Scientist: What surface does this binder cover on its target, a DJ-1/PfpI family protein from Mycoplasmatota?

Target: MKGLILLADYFEDIEALATNDLLRRAKISTELVSMTNSRTVMSQSGLKLQVRKLFSEIKFEDFDFLVIPGGKAVSVTHLESKDTQSAIQYFHENNKLICAICAAPAVLGKHGLLDGKKFTCFPSFEKYAPKGKYLPKKTVVQDGNIITSKAAGTTFDFAYKIISYLLGKDAAKRLSKEIYS

Starting minibinder, 63 residues: SEEELRRHEAAVAEARRILRAALAEYRRRVASGESTEESDERIFREADEKFDEAFRRHGGLSF

Here is the predicted structure of the unmutated complex.
């Protein structure tokens, strides 16, 4: 089982790195890919992260689920990115899990994936999903094959929901205990 | 509302321009050998401040 994690410049550090860490601790493989033409991606906090793969070098069919971290990357890249749109469309059309946190659920909303769906997101970004069922007080929301979460502070809930979806609730509970969370 | 979405989209577009300009300036300075820790920090700090101000004008929150 392998996840595709989309990193654009100004990606939110906690949302990207903690999700990746927790998924790998649960024995779920992941690939962090650069949405730019560089293998160095700038985080929102100013870190330079080396990744192995550019978006142009991967095949969607090699992945079982999609993760879109938030941060200012959503405004800088994802909301206008044809590449992000193509990834979202592939995973949607193939009924594969799509996970988006913070501002990133707005990208799903912009492309109609949240129509009639329960979801949460960073405040103000729900405006991109006017036909969705916005749940502002939830830290994480699953509706079918879509998982959304609110912000950096809800990243652990987000990752545990992904693990629960893929491996069952007991796997998420065991991990939570093992890392004292 | 459509008006609220339009105003939010305008804020996002302004924020995008601000952050892309900062990235472009940073990359230009790296390529020319002018980049320093001090200049990098200043470029991104100033861009973050402008981003937050743009979002505040439209009722948004910094994230």
């Amino acid at each position: 089982m392998k996840g595709l994690i989309l990193l654009a410049d100004y990606f939110e550090d906690i949302e990207a790195l903690a999700t990746n860490d927790l998924l790998r601790r649960a024995k779920i493989s992941t690939e962090l890919v650069s949405m730019t033409n560089s293998r160095t991606v700038m985080s929102q906090s100013g870190l330079k992260l080396q990744v192995r793969k550019l978006f142009s070098e991967i095949k969607f069919e090699d992945f079982d689920f999609l993760v879109i971290p938030g941060g200012k990357a959503v405004s800088v890249t994802h909301l206008e990115s044809k590449d992000t749109q193509s990834a979202i469309q592939y995973f949607h059309e193939n009924n594969k899990l799509i996970c988006a946190i913070c501002a990133a659920p707005a990208v799903l909303g912009k492309h109609g994936l949240l129509d009639g769906k329960k979801f949460t997101c960073f405040p103000s970004f729900e405006k991109y999903a006017p036909k969705g069922k916005y749940l502002p007080k939830k830290t994480v929301v699953q509706d079918g094959n879509i998982i959304t979460s609110k912000a950096a502070g809800t990243t652990f809930d987000f990752a545990y929901k992904i693990i629960s979806y893929l491996l069952g609730k007991d796997a998420a509970k065991r991990l939570s205990k093992e890392i004292y969370s | 509302s459509e008006e609220e979405l339009r105003r939010h989209e305008a804020a996002v577009a302004e924020a995008r321009r601000i952050l892309r300009a900062a990235l472009a300036e940073y990359r230009r300075r790296v390529a020319s050998g002018e980049s320093t820790e001090e200049s990098d920090e200043r470029i991104f700090r100033e861009a973050d401040e402008k981003f937050d101000e743009a979002f505040r004008r439209h009722g948004g929150l910094s994230f």

Colleague: Its two helices and tail span an aromatic patch around target Phe125 and Tyr128, a helical stretch from Lys72 to Glu80, and loops and strands bearing Tyr10, Met42 and Lys48. Plausible as they may be, all the structures and binding effects here are computed, not measured.

Scientist: Each trial modifies the baseline, the best design so far. Binder Phe44, in the second helix, rests on target Tyr10 and Met42. How would Phe44 to Leu change engagement?

Colleague: Predicted engagement is about the same. Leucine reaches both partners, so the ring seems dispensable.

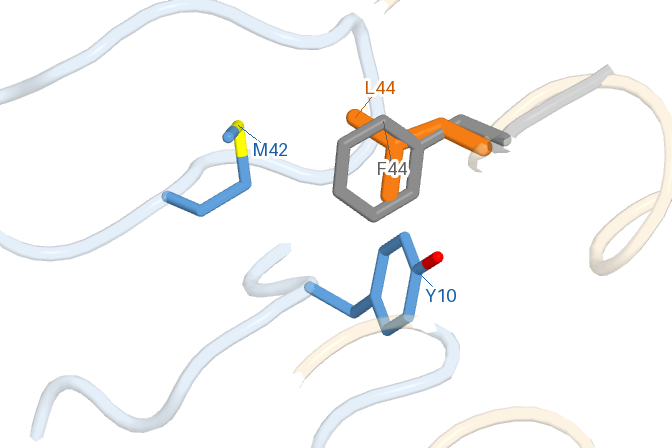
Phe44 to Leu beside target Tyr10 and Met42, with old side chains gray, new ones orange and target residues blue. Dashes in these pictures mark polar contacts in a single prediction; only those that persist from model to model count as bonds in the text.

Scientist: Explain what His8 to Asn, Arg20 to Leu, Asp48 to Trp and Ser62 to Ile do together. His8 lies on the aromatic patch, Arg20 hydrogen-bonds to target Val76's backbone, Asp48 pairs with target Lys72, and Ser62 grazes target Phe122.

Colleague: They impair predicted binding. No reliable pose emerges, and this trial alone cannot separate the mutations.

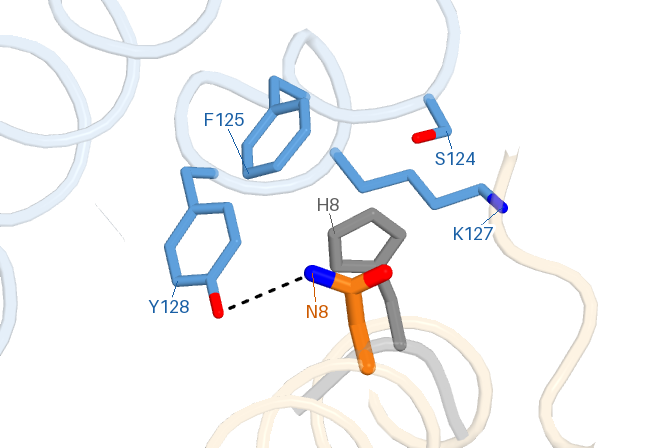
His8 to Asn beside target Ser124, Phe125, Lys127 and Tyr128.

Scientist: Leu23, in the first helix, contacts target Asp9 and Tyr10. Weaker or stronger with Leu23 to Ile?

Colleague: Neither, by prediction. The similarly sized isoleucine keeps both contacts, while nearby polar interactions reshuffle.

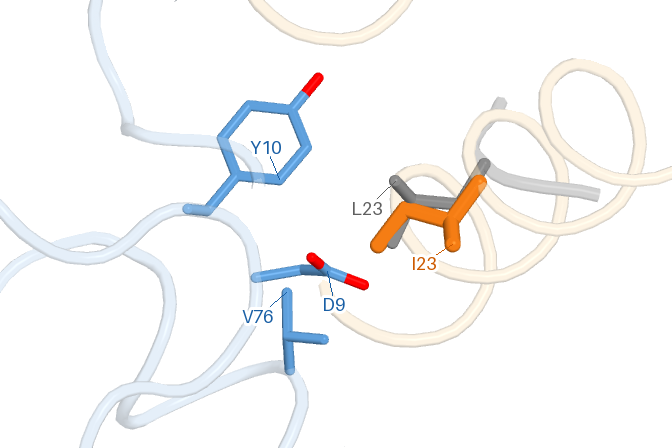
Leu23 to Ile beside target Asp9, Tyr10 and Val76.

Scientist: Evaluate Glu4 to Lys, Arg16 to Asn, Ala22 to Gln and Arg27 to Trp. Glu4 touches target Lys127, Ala22 brushes target Tyr10, and the arginines form salt bridges with target Glu80 and Asp9, respectively.

Colleague: Predicted affinity decreases, and the placement becomes uncertain. Losing both salt bridges and putting lysine near lysine could each contribute.

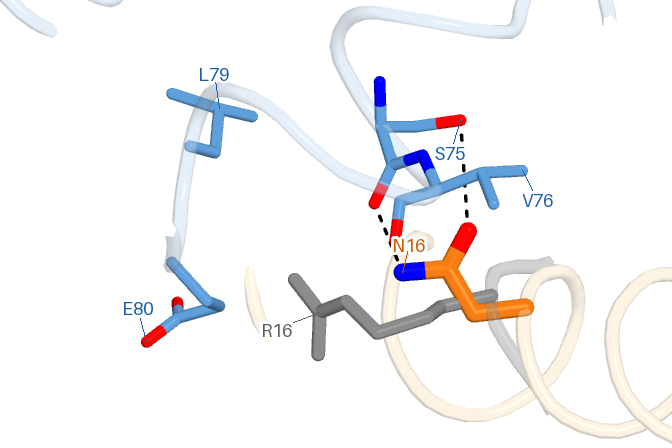
Arg16 to Asn beside target Ser75, Val76, Leu79 and Glu80.

Scientist: How would Glu9 to Thr, Asp48 to Tyr, Leu61 to Val and Phe63 to Asn change engagement? Glu9 touches target Tyr128, Asp48 pairs with target Lys72, and both tail residues nestle around target Phe122.

Colleague: Modelled engagement hardly changes. The tail residues let go and Thr9 only skims target Tyr128, but Tyr48 lies against target Tyr10 and Lys72 and hydrogen-bonds to target Gln44's backbone. Gains may offset losses.

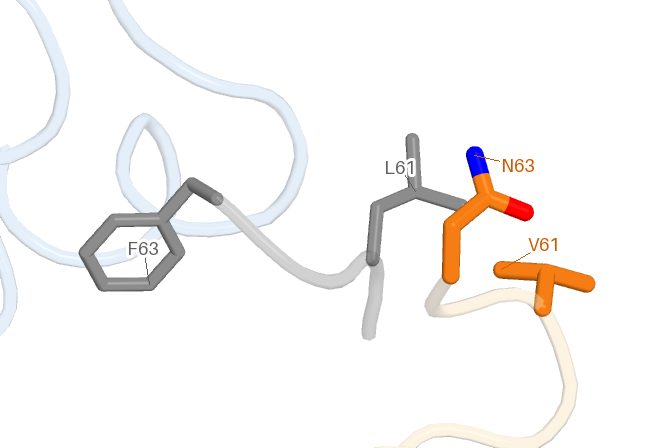
Phe63 to Asn and Leu61 to Val, with the old binder laid onto the new pose and no target residue close enough to draw.

Scientist: Leu19 sits against target Tyr10, Lys72 and Val76. Explain what Leu19 to Gly does.

Colleague: It leaves predicted binding essentially unchanged. Glycine makes little contact, but binder Phe51 now reaches target Tyr10 and Val76, perhaps compensating.

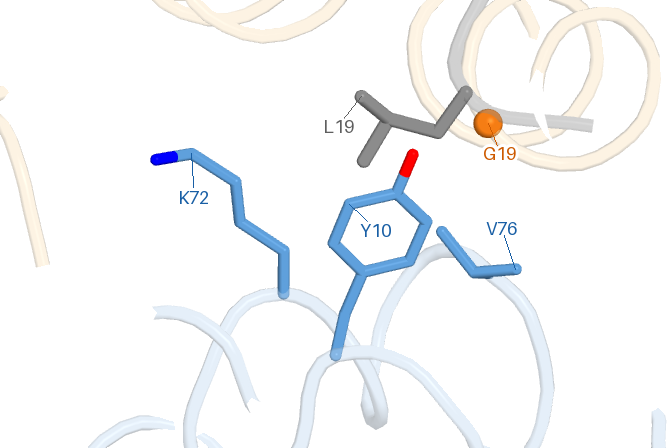
Leu19 to Gly beside target Tyr10, Lys72 and Val76.

Scientist: Weaker or stronger with Glu9 to Leu, Leu19 to Val, Phe51 to Glu and Ser62 to Val? Glu9, Leu19 and Ser62 have the contacts described, and Phe51 leans on target Lys72.

Colleague: Far weaker in the prediction, with no dependable pose. Shrinking Leu19 while making its hydrophobic neighbour Phe51 charged may remove that compensation.

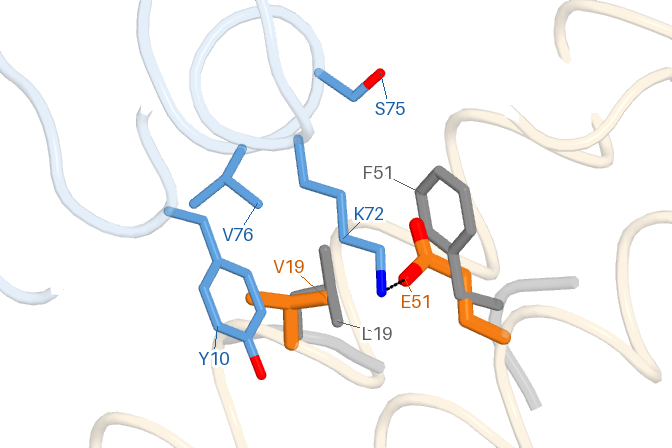
Leu19 to Val and Phe51 to Glu beside target Tyr10, Lys72, Ser75 and Val76.

Scientist: Evaluate His8 to Asn alone. The histidine hydrogen-bonds to target Ser124 and presses against Phe125, Lys127 and Tyr128.

Colleague: Expected affinity decreases, and no convincing pose forms. Asparagine can hydrogen-bond but lacks a ring, suggesting that packing matters here. This mutation could account for the second trial's loss.

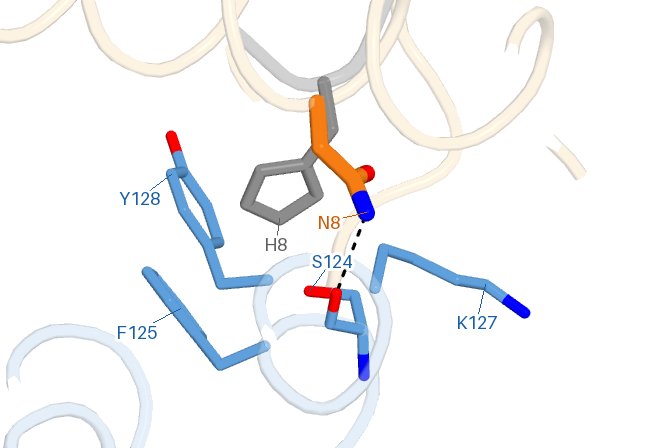
His8 to Asn on its own, beside target Ser124, Phe125, Lys127 and Tyr128.

Scientist: How would Phe51 to Tyr, at its contact with target Lys72, change engagement?

Colleague: Computed engagement stays level. The ring still meets that lysine, and the hydroxyl finds no target partner.

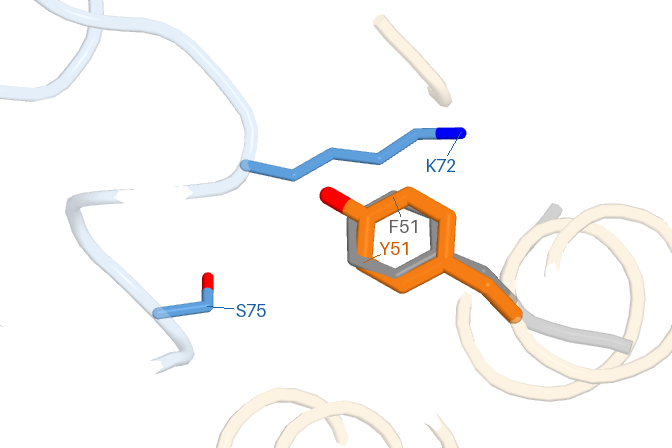
Phe51 to Tyr beside target Lys72 and Ser75.

Scientist: Explain what Glu9 to Ile, Val12 to Gln, Leu19 to Asn and Asp48 to Met do. Val12 touches target Ser75; the others adjoin target Tyr128, Tyr10 and Lys72, respectively.

Colleague: Predicted binding is much the same. Gln12 and Asn19 hydrogen-bond to target Ser75 and Tyr10, and Met48 covers target Tyr10 and Lys72. Both Asp48 and Arg16 lose their salt bridges, possibly cancelling the gains.

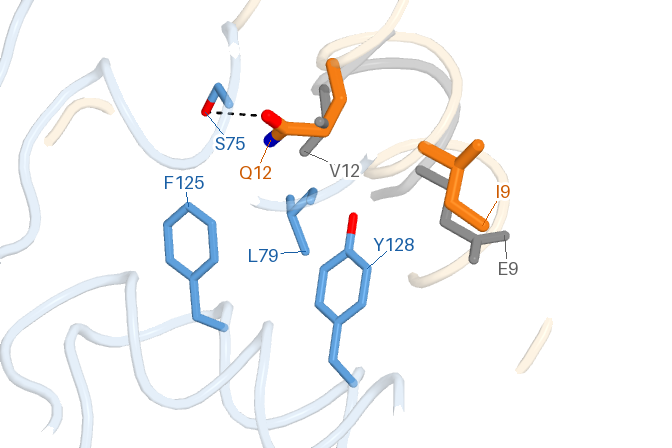
Val12 to Gln and Glu9 to Ile beside target Ser75, Leu79, Phe125 and Tyr128.

Scientist: Weaker or stronger with Arg16 to Phe, Tyr26 to Asp, Arg27 to Tyr and Phe63 to Tyr? The arginines pair with target acids, Tyr26 contacts target Met42 and Lys48, and Phe63 tucks between target Lys72, Phe122 and Phe125.

Colleague: Much weaker, as modelled, and without a trustworthy pose. Both arginines are gone again, which is suggestive, though neither is tested alone.

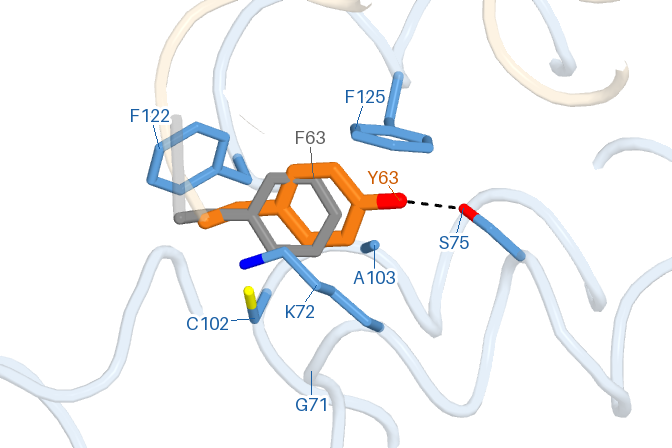
Phe63 to Tyr beside target Gly71, Lys72, Ser75, Cys102, Ala103, Phe122 and Phe125.

Scientist: Evaluate Tyr26 to Arg. The tyrosine rests on target Met42 and hydrogen-bonds to target Lys48.

Colleague: There is no discernible effect on predicted affinity. Arg26 sits near the like-charged lysine, and the Arg16 and Arg27 salt bridges lapse. Binder Asp40 pairs with that lysine, which may help, but the contacts don't fully explain the tolerance.

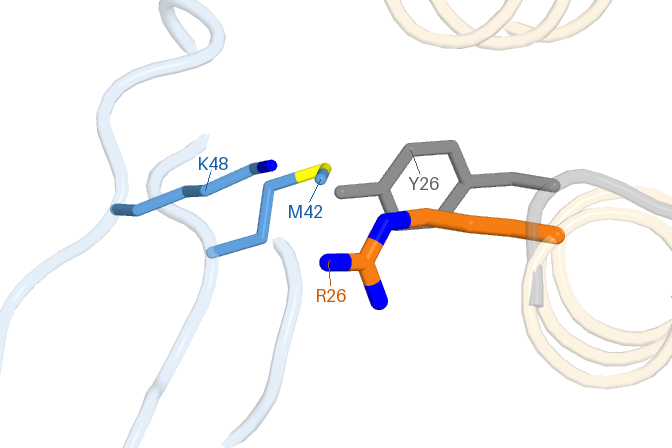
Tyr26 to Arg beside target Met42 and Lys48.

Scientist: How would Glu4 to Arg, Glu9 to Lys, Tyr26 to Trp and Asp48 to Leu change engagement? They currently meet target Lys127, Tyr128, Lys48 and Lys72, respectively.

Colleague: They sharply weaken predicted engagement, leaving the pose unresolved. Removing three acids and adding two positive charges may suit this lysine-bearing surface poorly.

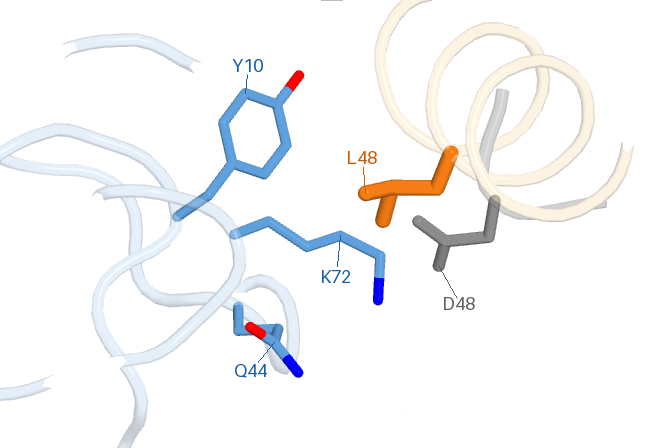
Asp48 to Leu beside target Tyr10, Gln44 and Lys72.

Scientist: Explain what His8 to Phe does, where the histidine covers the aromatic patch and hydrogen-bonds to target Ser124.

Colleague: It greatly enhances predicted binding and becomes the baseline. Phenylalanine gives up the hydrogen bond but still lies against target Ser124, Phe125, Lys127 and Tyr128. Taken with the asparagine result, that suggests a nonpolar ring is worth more here than a polar group.

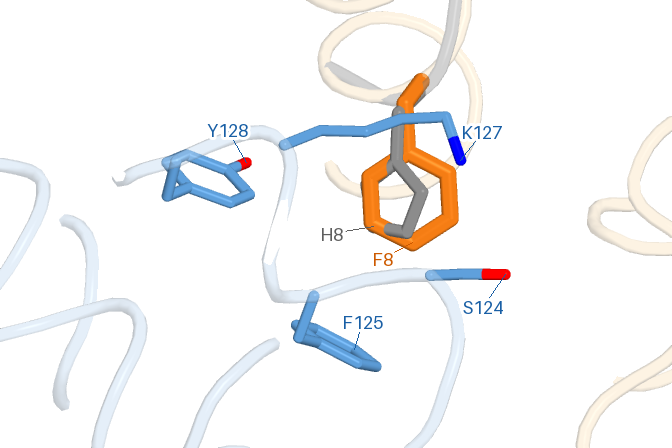
His8 to Phe beside target Ser124, Phe125, Lys127 and Tyr128.

Scientist: Keeping Phe8, weaker or stronger with Leu5 to Phe, Leu19 to Gly, Phe44 to Gln and Asp48 to Ile? Leu5 touches target Lys127 and Tyr128, Leu19 and Phe44 share target Tyr10, and Asp48 pairs with target Lys72.

Colleague: Stronger by prediction, so all four join the baseline. Phe5 keeps leucine's partners, and binder Gln44 hydrogen-bonds to the backbone of target Ser43 and Gln44. Gly19 and Ile48 make only faint contact, while binder Asp52 takes over target Lys72 and Asp40 pairs with target Lys48. The added ring and hydrogen bonds may help, but no single mutation can be credited.

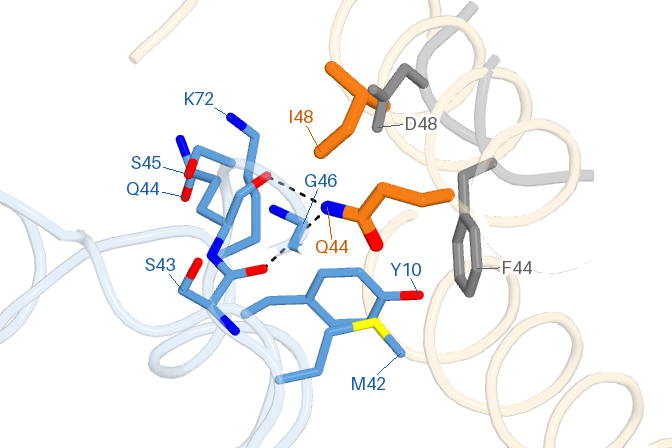
Phe44 to Gln and Asp48 to Ile beside target Tyr10, Met42, Ser43, Gln44, Ser45, Gly46 and Lys72.

Scientist: Phe51 now touches target Tyr10, Lys72 and Val76. Evaluate Phe51 to Tyr on this baseline.

Colleague: Computed affinity shows no clear change, so the baseline stays. Tyrosine hydrogen-bonds to target Ser75 but leaves Tyr10 and Val76, apparently an even trade.

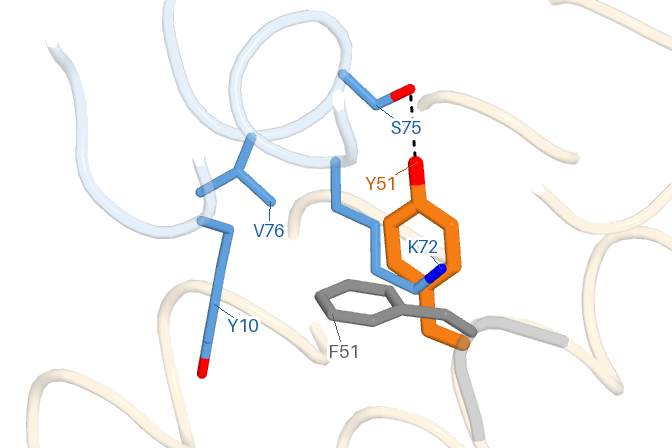
Phe51 to Tyr beside target Tyr10, Lys72, Ser75 and Val76.

Scientist: How would Phe51 to Met, among those same neighbours, change engagement?

Colleague: It strengthens predicted engagement and is kept. Methionine contacts target Tyr10 and Lys72, and binder Ile48 settles against Tyr10. A flexible hydrophobic chain may fit this space better than either ring.

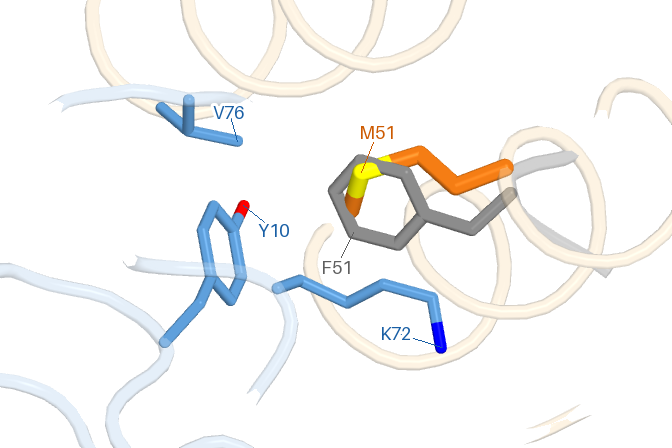
Phe51 to Met beside target Tyr10, Lys72 and Val76.

Scientist: Which design is best overall?

Colleague: That one, with Phe5, Phe8, Gly19, Gln44, Ile48 and Met51. It is predicted to bind far better than the start, with a confidently modelled interface.

Final sequence: SEEEFRRFEAAVAEARRIGRAALAEYRRRVASGESTEESDERIQREAIEKMDEAFRRHGGLSF

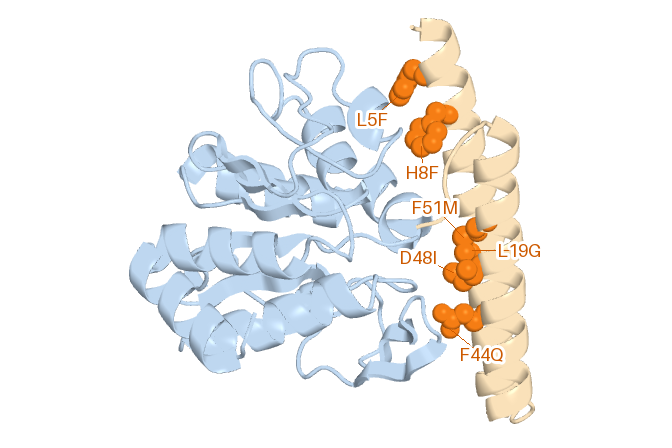
The final complex, with the target pale blue, the binder pale orange and side chains that differ from the start as orange spheres.

Scientist: So what does this target want from a binder?

Colleague: The predictions most clearly favor phenylalanine at binder position 8, against the aromatic patch, and methionine at 51, against target Tyr10 and Lys72. With less certainty, they favor Phe5 beside target Tyr128 and a glutamine at 44 reaching the target backbone. Binder Arg16 and Arg27 meet target acids, Asp40 and Asp52 meet target lysines, and Leu61 and Phe63 gather around target Phe122. Positions 19, 23 and 26 tolerate the single changes tried.

The predictions argue against asparagine at 8. More tentatively, since these changes come only in groups, they discourage replacing both arginines, charging position 51, or putting a positive side chain at 4, next to target Lys127.